# Shaping a nanobody for an archaeal DUF4258 protein

Our target is a DUF4258 domain-containing protein from an unclassified archaeon: MVVEGHLIKKKMKINDFLDYVKNYDNDSIECTKHTFFRFSDKQINDWMNCEKVKTYIKGNIPLFIGEQNNGCYAVFYQFEQKKAIKIIVDVKPEKIKIVTLYVVDKKSIPKKIK

Our starting binder is this nanobody: QVKLEESGGGLVQAGGSLRLSCAASGRISSISMMGWFRQTPGKERELVAAIYLYTPVTHYADSVKGRFTISRDNAKSTVYLQMNSLKPEDTAVYYCAALNLSEVKTYWGPGTQVTVSS

Predicted structure:
């Protein structure tokens, strides 16, 4: 099940997210069967897998983080000049699930959220 | 389209060093990652080192950590692999590669031979 298309209702502070992921050990961040659904090509597997995405999230600073109406967070990273990678994460007290990721236009990143 | 040109391969004695270079040209604004893979006869190609072009994240194979360093030129789409403390088991054809994640496409260079003699 793909969770894209959910409305972003609330902004999350970047430092709160960074502190959260820094405190989780590698086994408490996990992928799902659907994480790479949009990138299930063999070529992506050669470059990127769950372990590499964990390293990417822990070693990178997002452009924007928003809480979706379903309780997941949409995390946007600079990826190319005009593109961002959008990573949907489900944050629980004991673990973080990387639900899915895909490339979007940077113009789709919300600019004004109350 | 992206074209990759490698240089710096060759023959070196164990314990020595080599520096590989890879220059990317063409539509390089769409490239997300660049890196080096290597392949020995009878084995599958493996990722040696990779670098994201828009963030400071790098990846290394466990077998090369501490010995190899990937880097890039800030002003150009050139990626380097500094290979120190070379071992005979590092002997392989090294391929420069570039990933366009948006199109799910990897571009490959022609490869350069690295041979480490004992």

Let's look at the site. The target offers hydrophobic side chains, including F39, I44, W47 and F79, bordered by polar ones such as Q43, N60 and E80. The nanobody meets them with all three CDR loops and framework residue F37.

Every structure and binding change here comes from a computer's assessment of each variant's interface, not from measurement. Numbering is sequential along each chain, without an antibody scheme. Each step makes substitutions in the nanobody and compares the result with the best design so far, the reference.

## Step 1: Y54F

With Y54F in place, the binder appears in the model to underperform the reference. This CDR2 tyrosine lies against the target's F79, E80 and Q81, while the variant has no reliable placement. Only a hydroxyl is removed, so perhaps that partly polar patch prefers a polar ring.

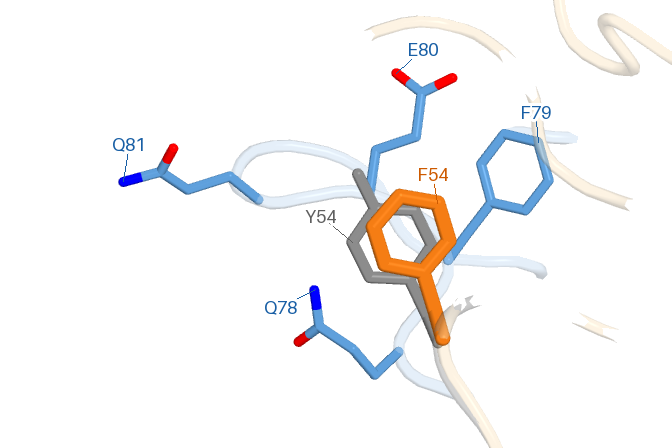
Y54F beside target Q78, F79, E80 and Q81, with the old side chain gray, the new one orange and target residues blue. These views use one predicted model apiece and draw its polar contacts as dashes; the text goes by what most predictions agree on, which may be fewer bonds.

## Step 2: L99V

The predicted interface after L99V is far less stable. In CDR3, leucine rests on the target's I44 and W47; with valine, the model finds no convincing arrangement. Both are hydrophobic, so shape probably matters here.

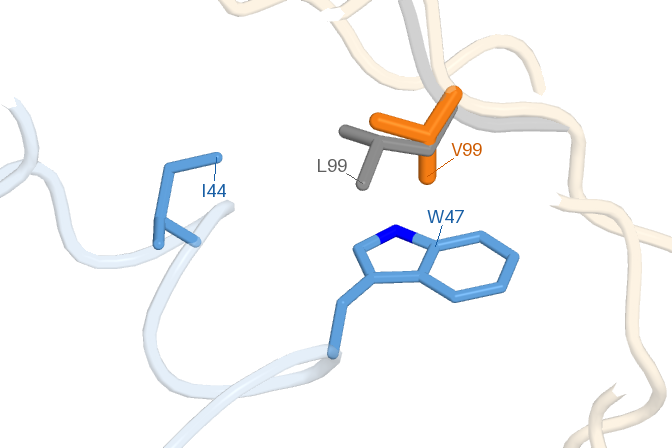
L99V, overlaid on the earlier pose, with target I44 and W47.

## Step 3: L101M

Here's the takeaway for L101M: predicted binding improves. Methionine keeps this CDR3 position's contacts with target F39, I44, F79 and V103, and its flexible chain may settle among them more comfortably. Elsewhere, binder T106 gains a hydrogen bond to the target's Q43 backbone, while binder S32 loses one to E80. This becomes our reference.

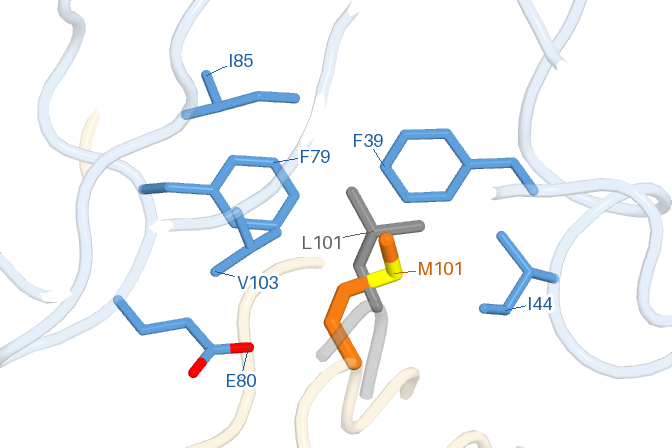
L101M among target F39, I44, F79 and V103.

## Step 4: S32H

After S32H, the binder is expected to hold the target far more loosely than the reference does. The small CDR1 serine sits against target F79 and E80. Histidine leaves the complex uncertain, possibly because its ring lacks room.

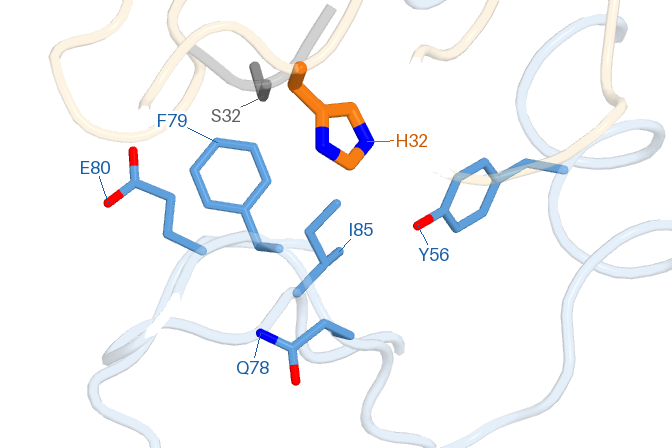
S32H near target F79 and E80.

## Step 5: S102Y

With S102Y, the modelled binder falls far behind the reference. This CDR3 serine only grazes the target's E80 and K83, yet tyrosine yields no dependable pose. Light contact need not mean spare space.

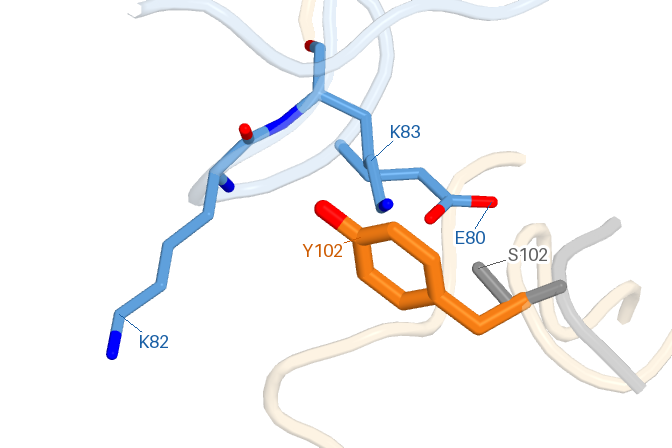
S102Y, overlaid on the earlier pose, with target E80, K82 and K83.

## Step 6: H59Y

The computed interface after H59Y is less stable. In CDR2, histidine touches the target's K52 and T55, but tyrosine keeps only K52. Binder Y54 also loses target Q78, and binder T106 its bond to the Q43 backbone. The larger ring may nudge the nanobody out of position.

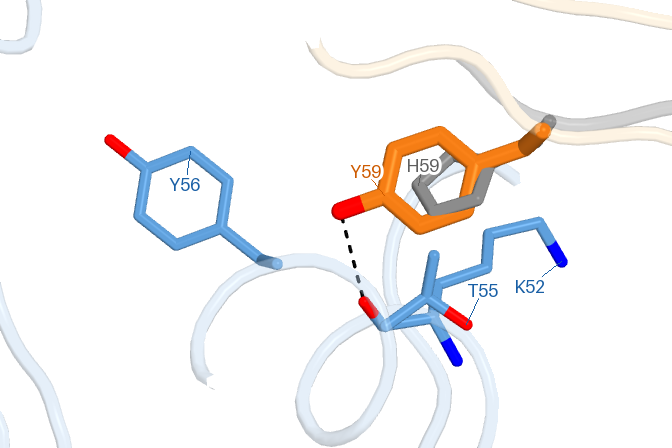
H59Y beside target K52, T55 and Y56.

## Step 7: K105Q

For K105Q, the prediction is that binding holds steady. Lysine and glutamine both just brush the target's Q43, so the charge at this CDR3 position seems dispensable. The reference keeps lysine.

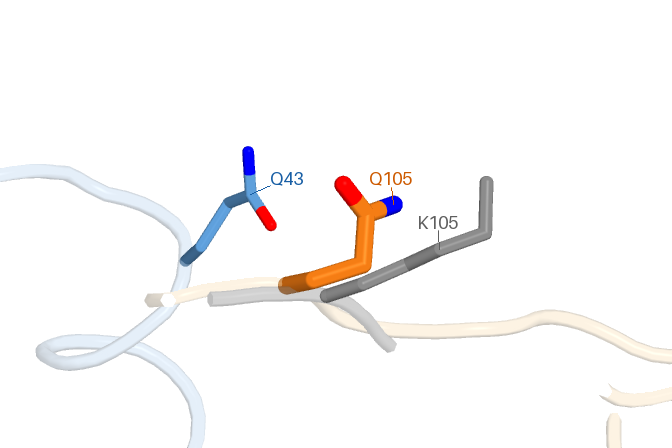
K105Q near target Q43.

## Step 8: H59D

After H59D, the predicted grip is much looser. Aspartate still touches target K52 but, like tyrosine, loses target T55. The binder's own T55 gains a hydrogen bond to target N60; however, binder Y52 loses F79, V104 loses D41, and T106 loses a backbone bond to Q43. An acid beside a lysine sounds attractive, but histidine's fit apparently matters more.

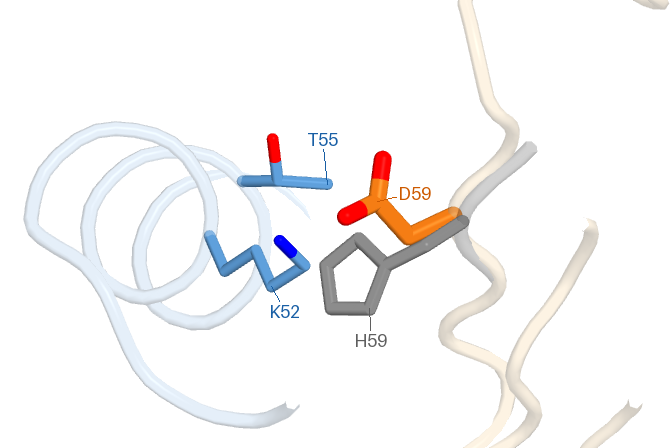
H59D beside target K52 and T55.

## Step 9: L99K

With L99K, the binder is predicted to do far worse than the reference. Leucine's contacts with target I44 and W47 give way to an unresolved complex. Burying a charge against those hydrophobic side chains is probably costly.

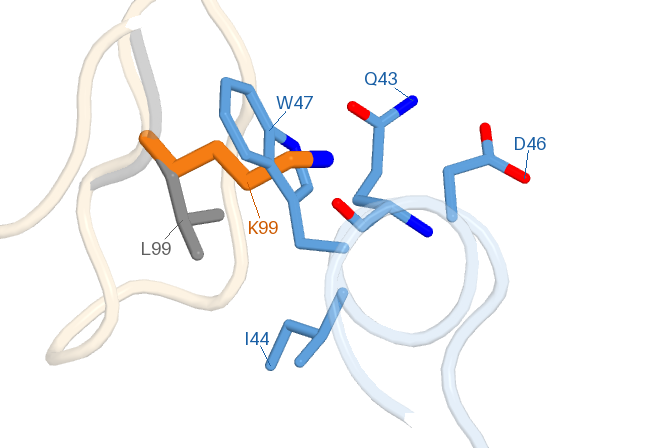
L99K, overlaid on the earlier pose, with target Q43, I44, D46 and W47.

## Step 10: Y52V, H59D and M101W

The modelled interface after Y52V, H59D and M101W is much less stable, with no trustworthy pose. Valine removes a CDR2 ring lying on target Y56 and F79, while tryptophan adds bulk in methionine's hydrophobic pocket. H59D is already damaging alone, so we cannot judge the other two.

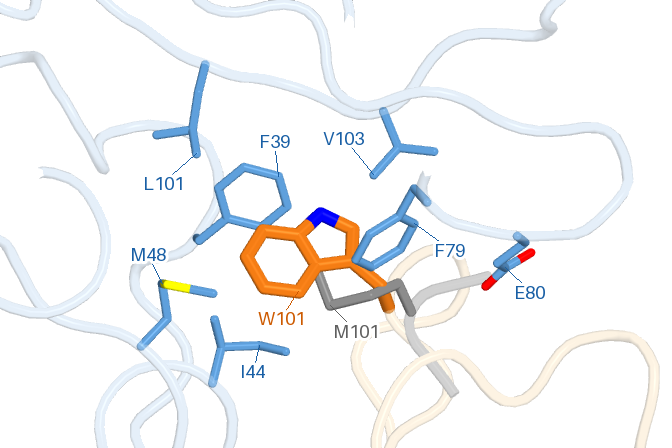
M101W among target F39, I44, M48, F79 and V103.

## Step 11: K105T

The takeaway for K105T is that predicted binding stays about level. Threonine skims target Q43 just as lysine does, again suggesting a tolerant position. The reference stands.

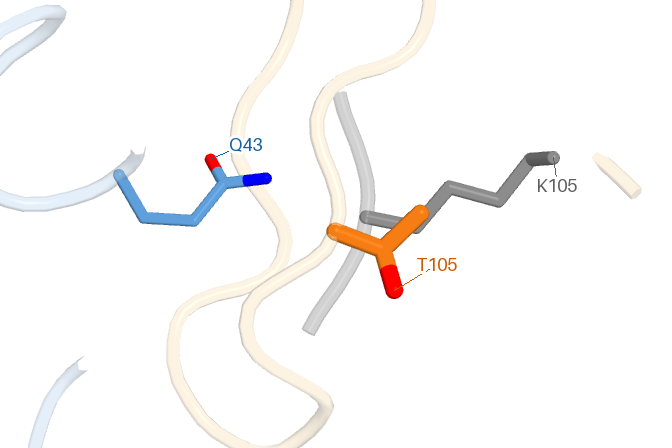
K105T near target Q43.

## Step 12: T55Q

After T55Q, the binder is expected to hold on far more weakly. This CDR2 threonine rests against the target's N60, and with glutamine the model cannot place the binder securely. Glutamine can form hydrogen bonds, but may be too long here.

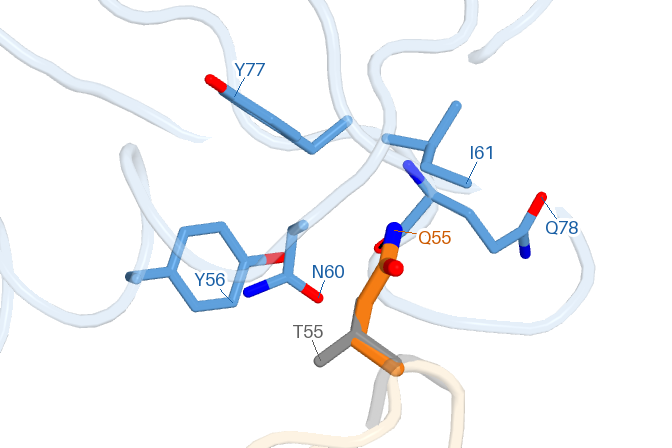
T55Q near target Y56, N60 and Q78.

## Step 13: S32N

With S32N, predicted binding falls well short of the reference. Serine's contacts with target F79 and E80 again give way to an uncertain pose. Even a modest polar enlargement seems too much.

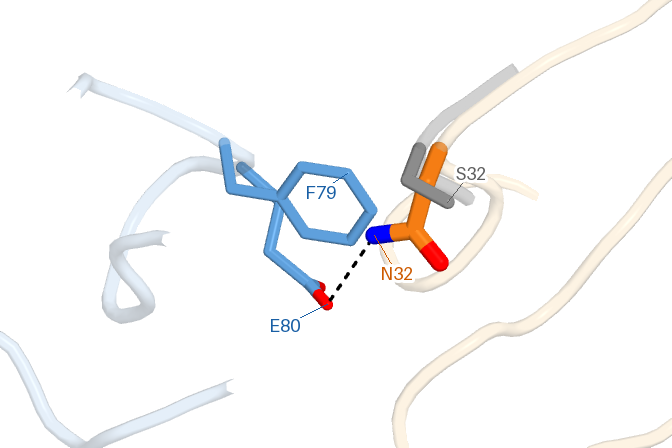
S32N beside target F79 and E80.

## Step 14: S102F

The interface after S102F is computed to be far less stable. Like tyrosine, phenylalanine gives no credible complex when it replaces the serine beside target E80 and K83. That points to the bulky ring they share.

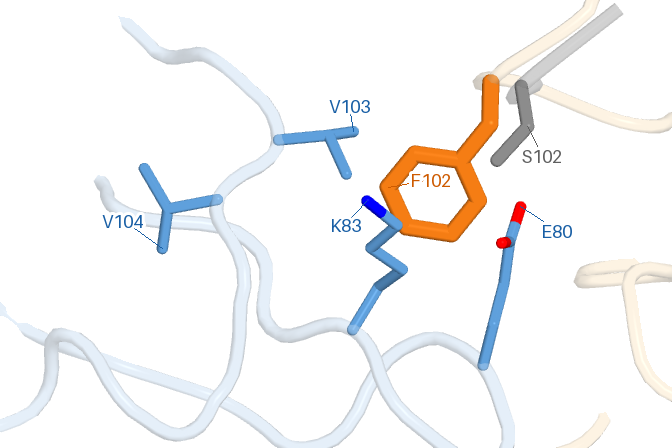
S102F, overlaid on the earlier pose, with target E80, K83 and V103.

## Step 15: I31L, Y52D and N100Q

Our takeaway for I31L, Y52D and N100Q: predicted binding deteriorates sharply, and no clear pose emerges. In the reference, CDR1's I31 has no lasting target contact, and CDR3's N100 only grazes target E80. Trading Y52's ring for a charge against target Y56 and F79 is the natural suspect, but we cannot separate the three.

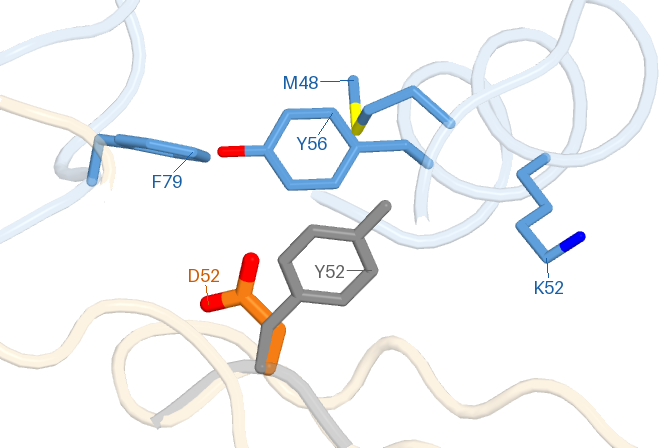
Y52D, overlaid on the earlier pose, with target M48, K52, Y56 and F79.

## Step 16: M33L, M34V and M101K

After M33L, M34V and M101K, the modelled hold is far looser and the placement unreliable. In CDR1, M33 leans on target W47 and M34 hardly reaches it. Lysine at 101 would bring a charge among target F39, I44, F79 and V103. That is a plausible cause, though the CDR1 substitutions may contribute.

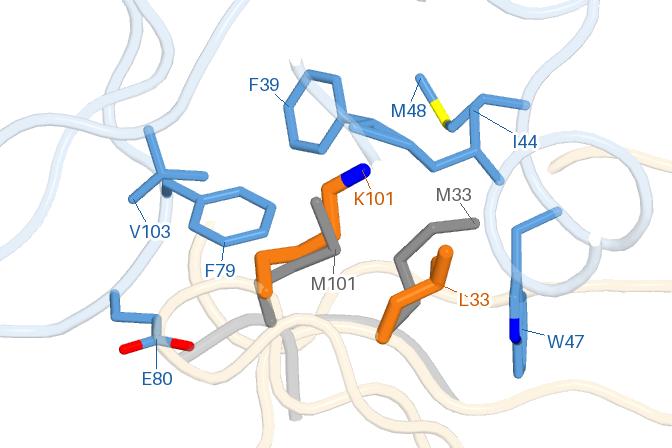
M101K and M33L with target F39, I44, W47, F79 and V103.

## Step 17: T55S

With T55S, the binder is predicted to outbind the reference by a wide margin. Where threonine simply touches target N60, serine forms a hydrogen bond with it. Binder Y54 also gains one to the target's Q81 backbone, although T106 loses its bond to the Q43 backbone. Dropping a methyl group may let CDR2 seat better, which fits glutamine's poor showing. We carry this forward.

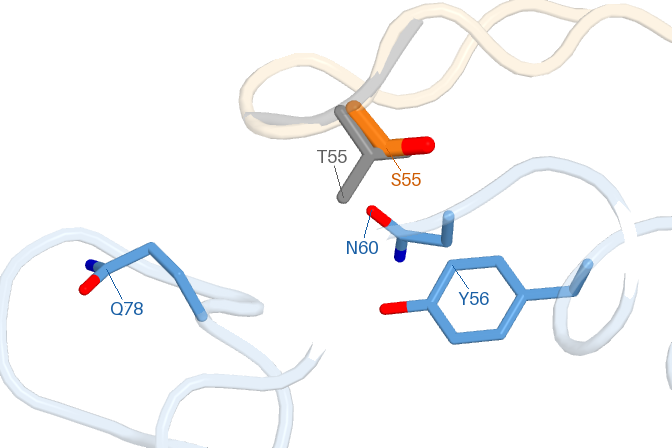
T55S beside target Y56, N60 and Q78.

## Step 18: S29F, N100S and V104R

The predicted interface after S29F, N100S and V104R is more stable. In CDR1, phenylalanine keeps serine's contact with target Q81 but loses the hydrogen bond between their backbones. Position 100 still only grazes target E80. In CDR3, arginine trades valine's packing on target D41 and I44 for a hydrogen bond to the R38 backbone, which its length may help it reach.

Meanwhile, binder Y52 picks up target M48 as M101 loses it, and T106 regains its bond to the Q43 backbone. No single substitution can take the credit, and all three enter the reference.

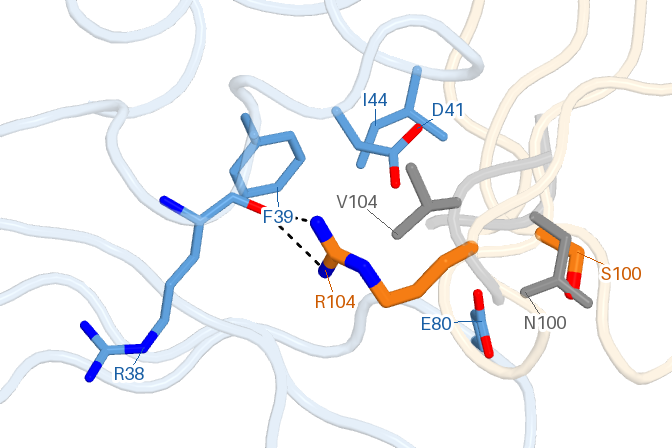
V104R and N100S with target R38, F39, D41, I44 and E80.

## Step 19: L99P

For L99P, the takeaway is weaker predicted binding. Proline keeps target W47 but loses I44. Binder S32 also loses target E80, and binder Y54 and S55 lose their hydrogen bonds to Q81 and N60. Reshaping CDR3 here may shift the other loops, and we keep leucine.

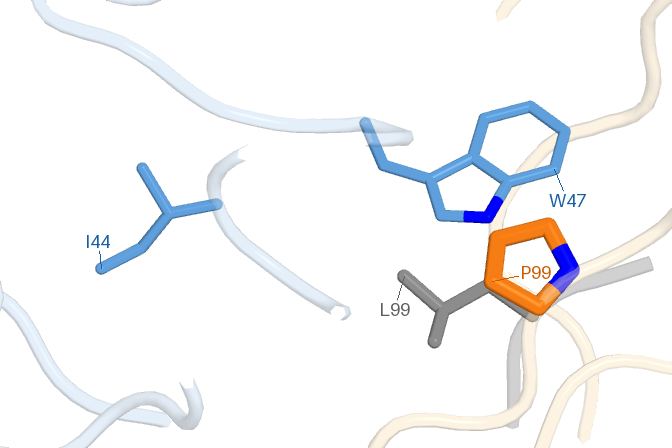
L99P beside target I44 and W47.

## What this target wants

The best design carries S29F, T55S, N100S, L101M and V104R. Its modelled interface is confident, and it is predicted to bind far better than the start.

Here is its sequence: QVKLEESGGGLVQAGGSLRLSCAASGRIFSISMMGWFRQTPGKERELVAAIYLYSPVTHYADSVKGRFTISRDNAKSTVYLQMNSLKPEDTAVYYCAALSMSERKTYWGPGTQVTVSS

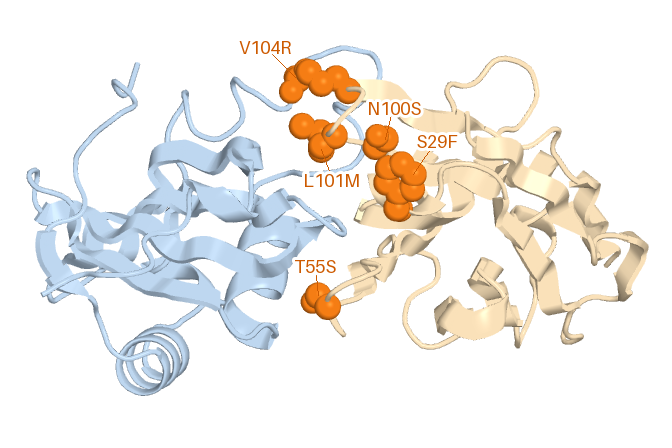
The final complex, with the target pale blue, the binder pale orange and side chains that differ from the start as orange spheres.

The predictions favor a closely fitted hydrophobic center. Binder L99 spans target I44 and W47, with binder M33, F37, A50 and A97 also gathered around that tryptophan. Flexible M101 suits the pocket of target F39, I44, F79 and V103. Binder Y52 covers target Y56 and F79, though its replacements are only tested in combinations.

Around that center, they favor precise polar contacts: a small serine at binder 55 for target N60, tyrosine at 54 reaching the Q81 backbone, histidine at 59 against K52 and T55, and serines at 32 and 102 beside E80. Binder T106 bonds to target Q43 and W47, while F29, S100 and R104 are supported only as a group.

What should we avoid? The predictions argue against larger side chains at binder 32 and 55, aromatic rings at 102, losing the hydroxyl at 54, and replacing H59 or L99, especially with a charge. Binder position 105, at the fringe, appears to leave us some freedom.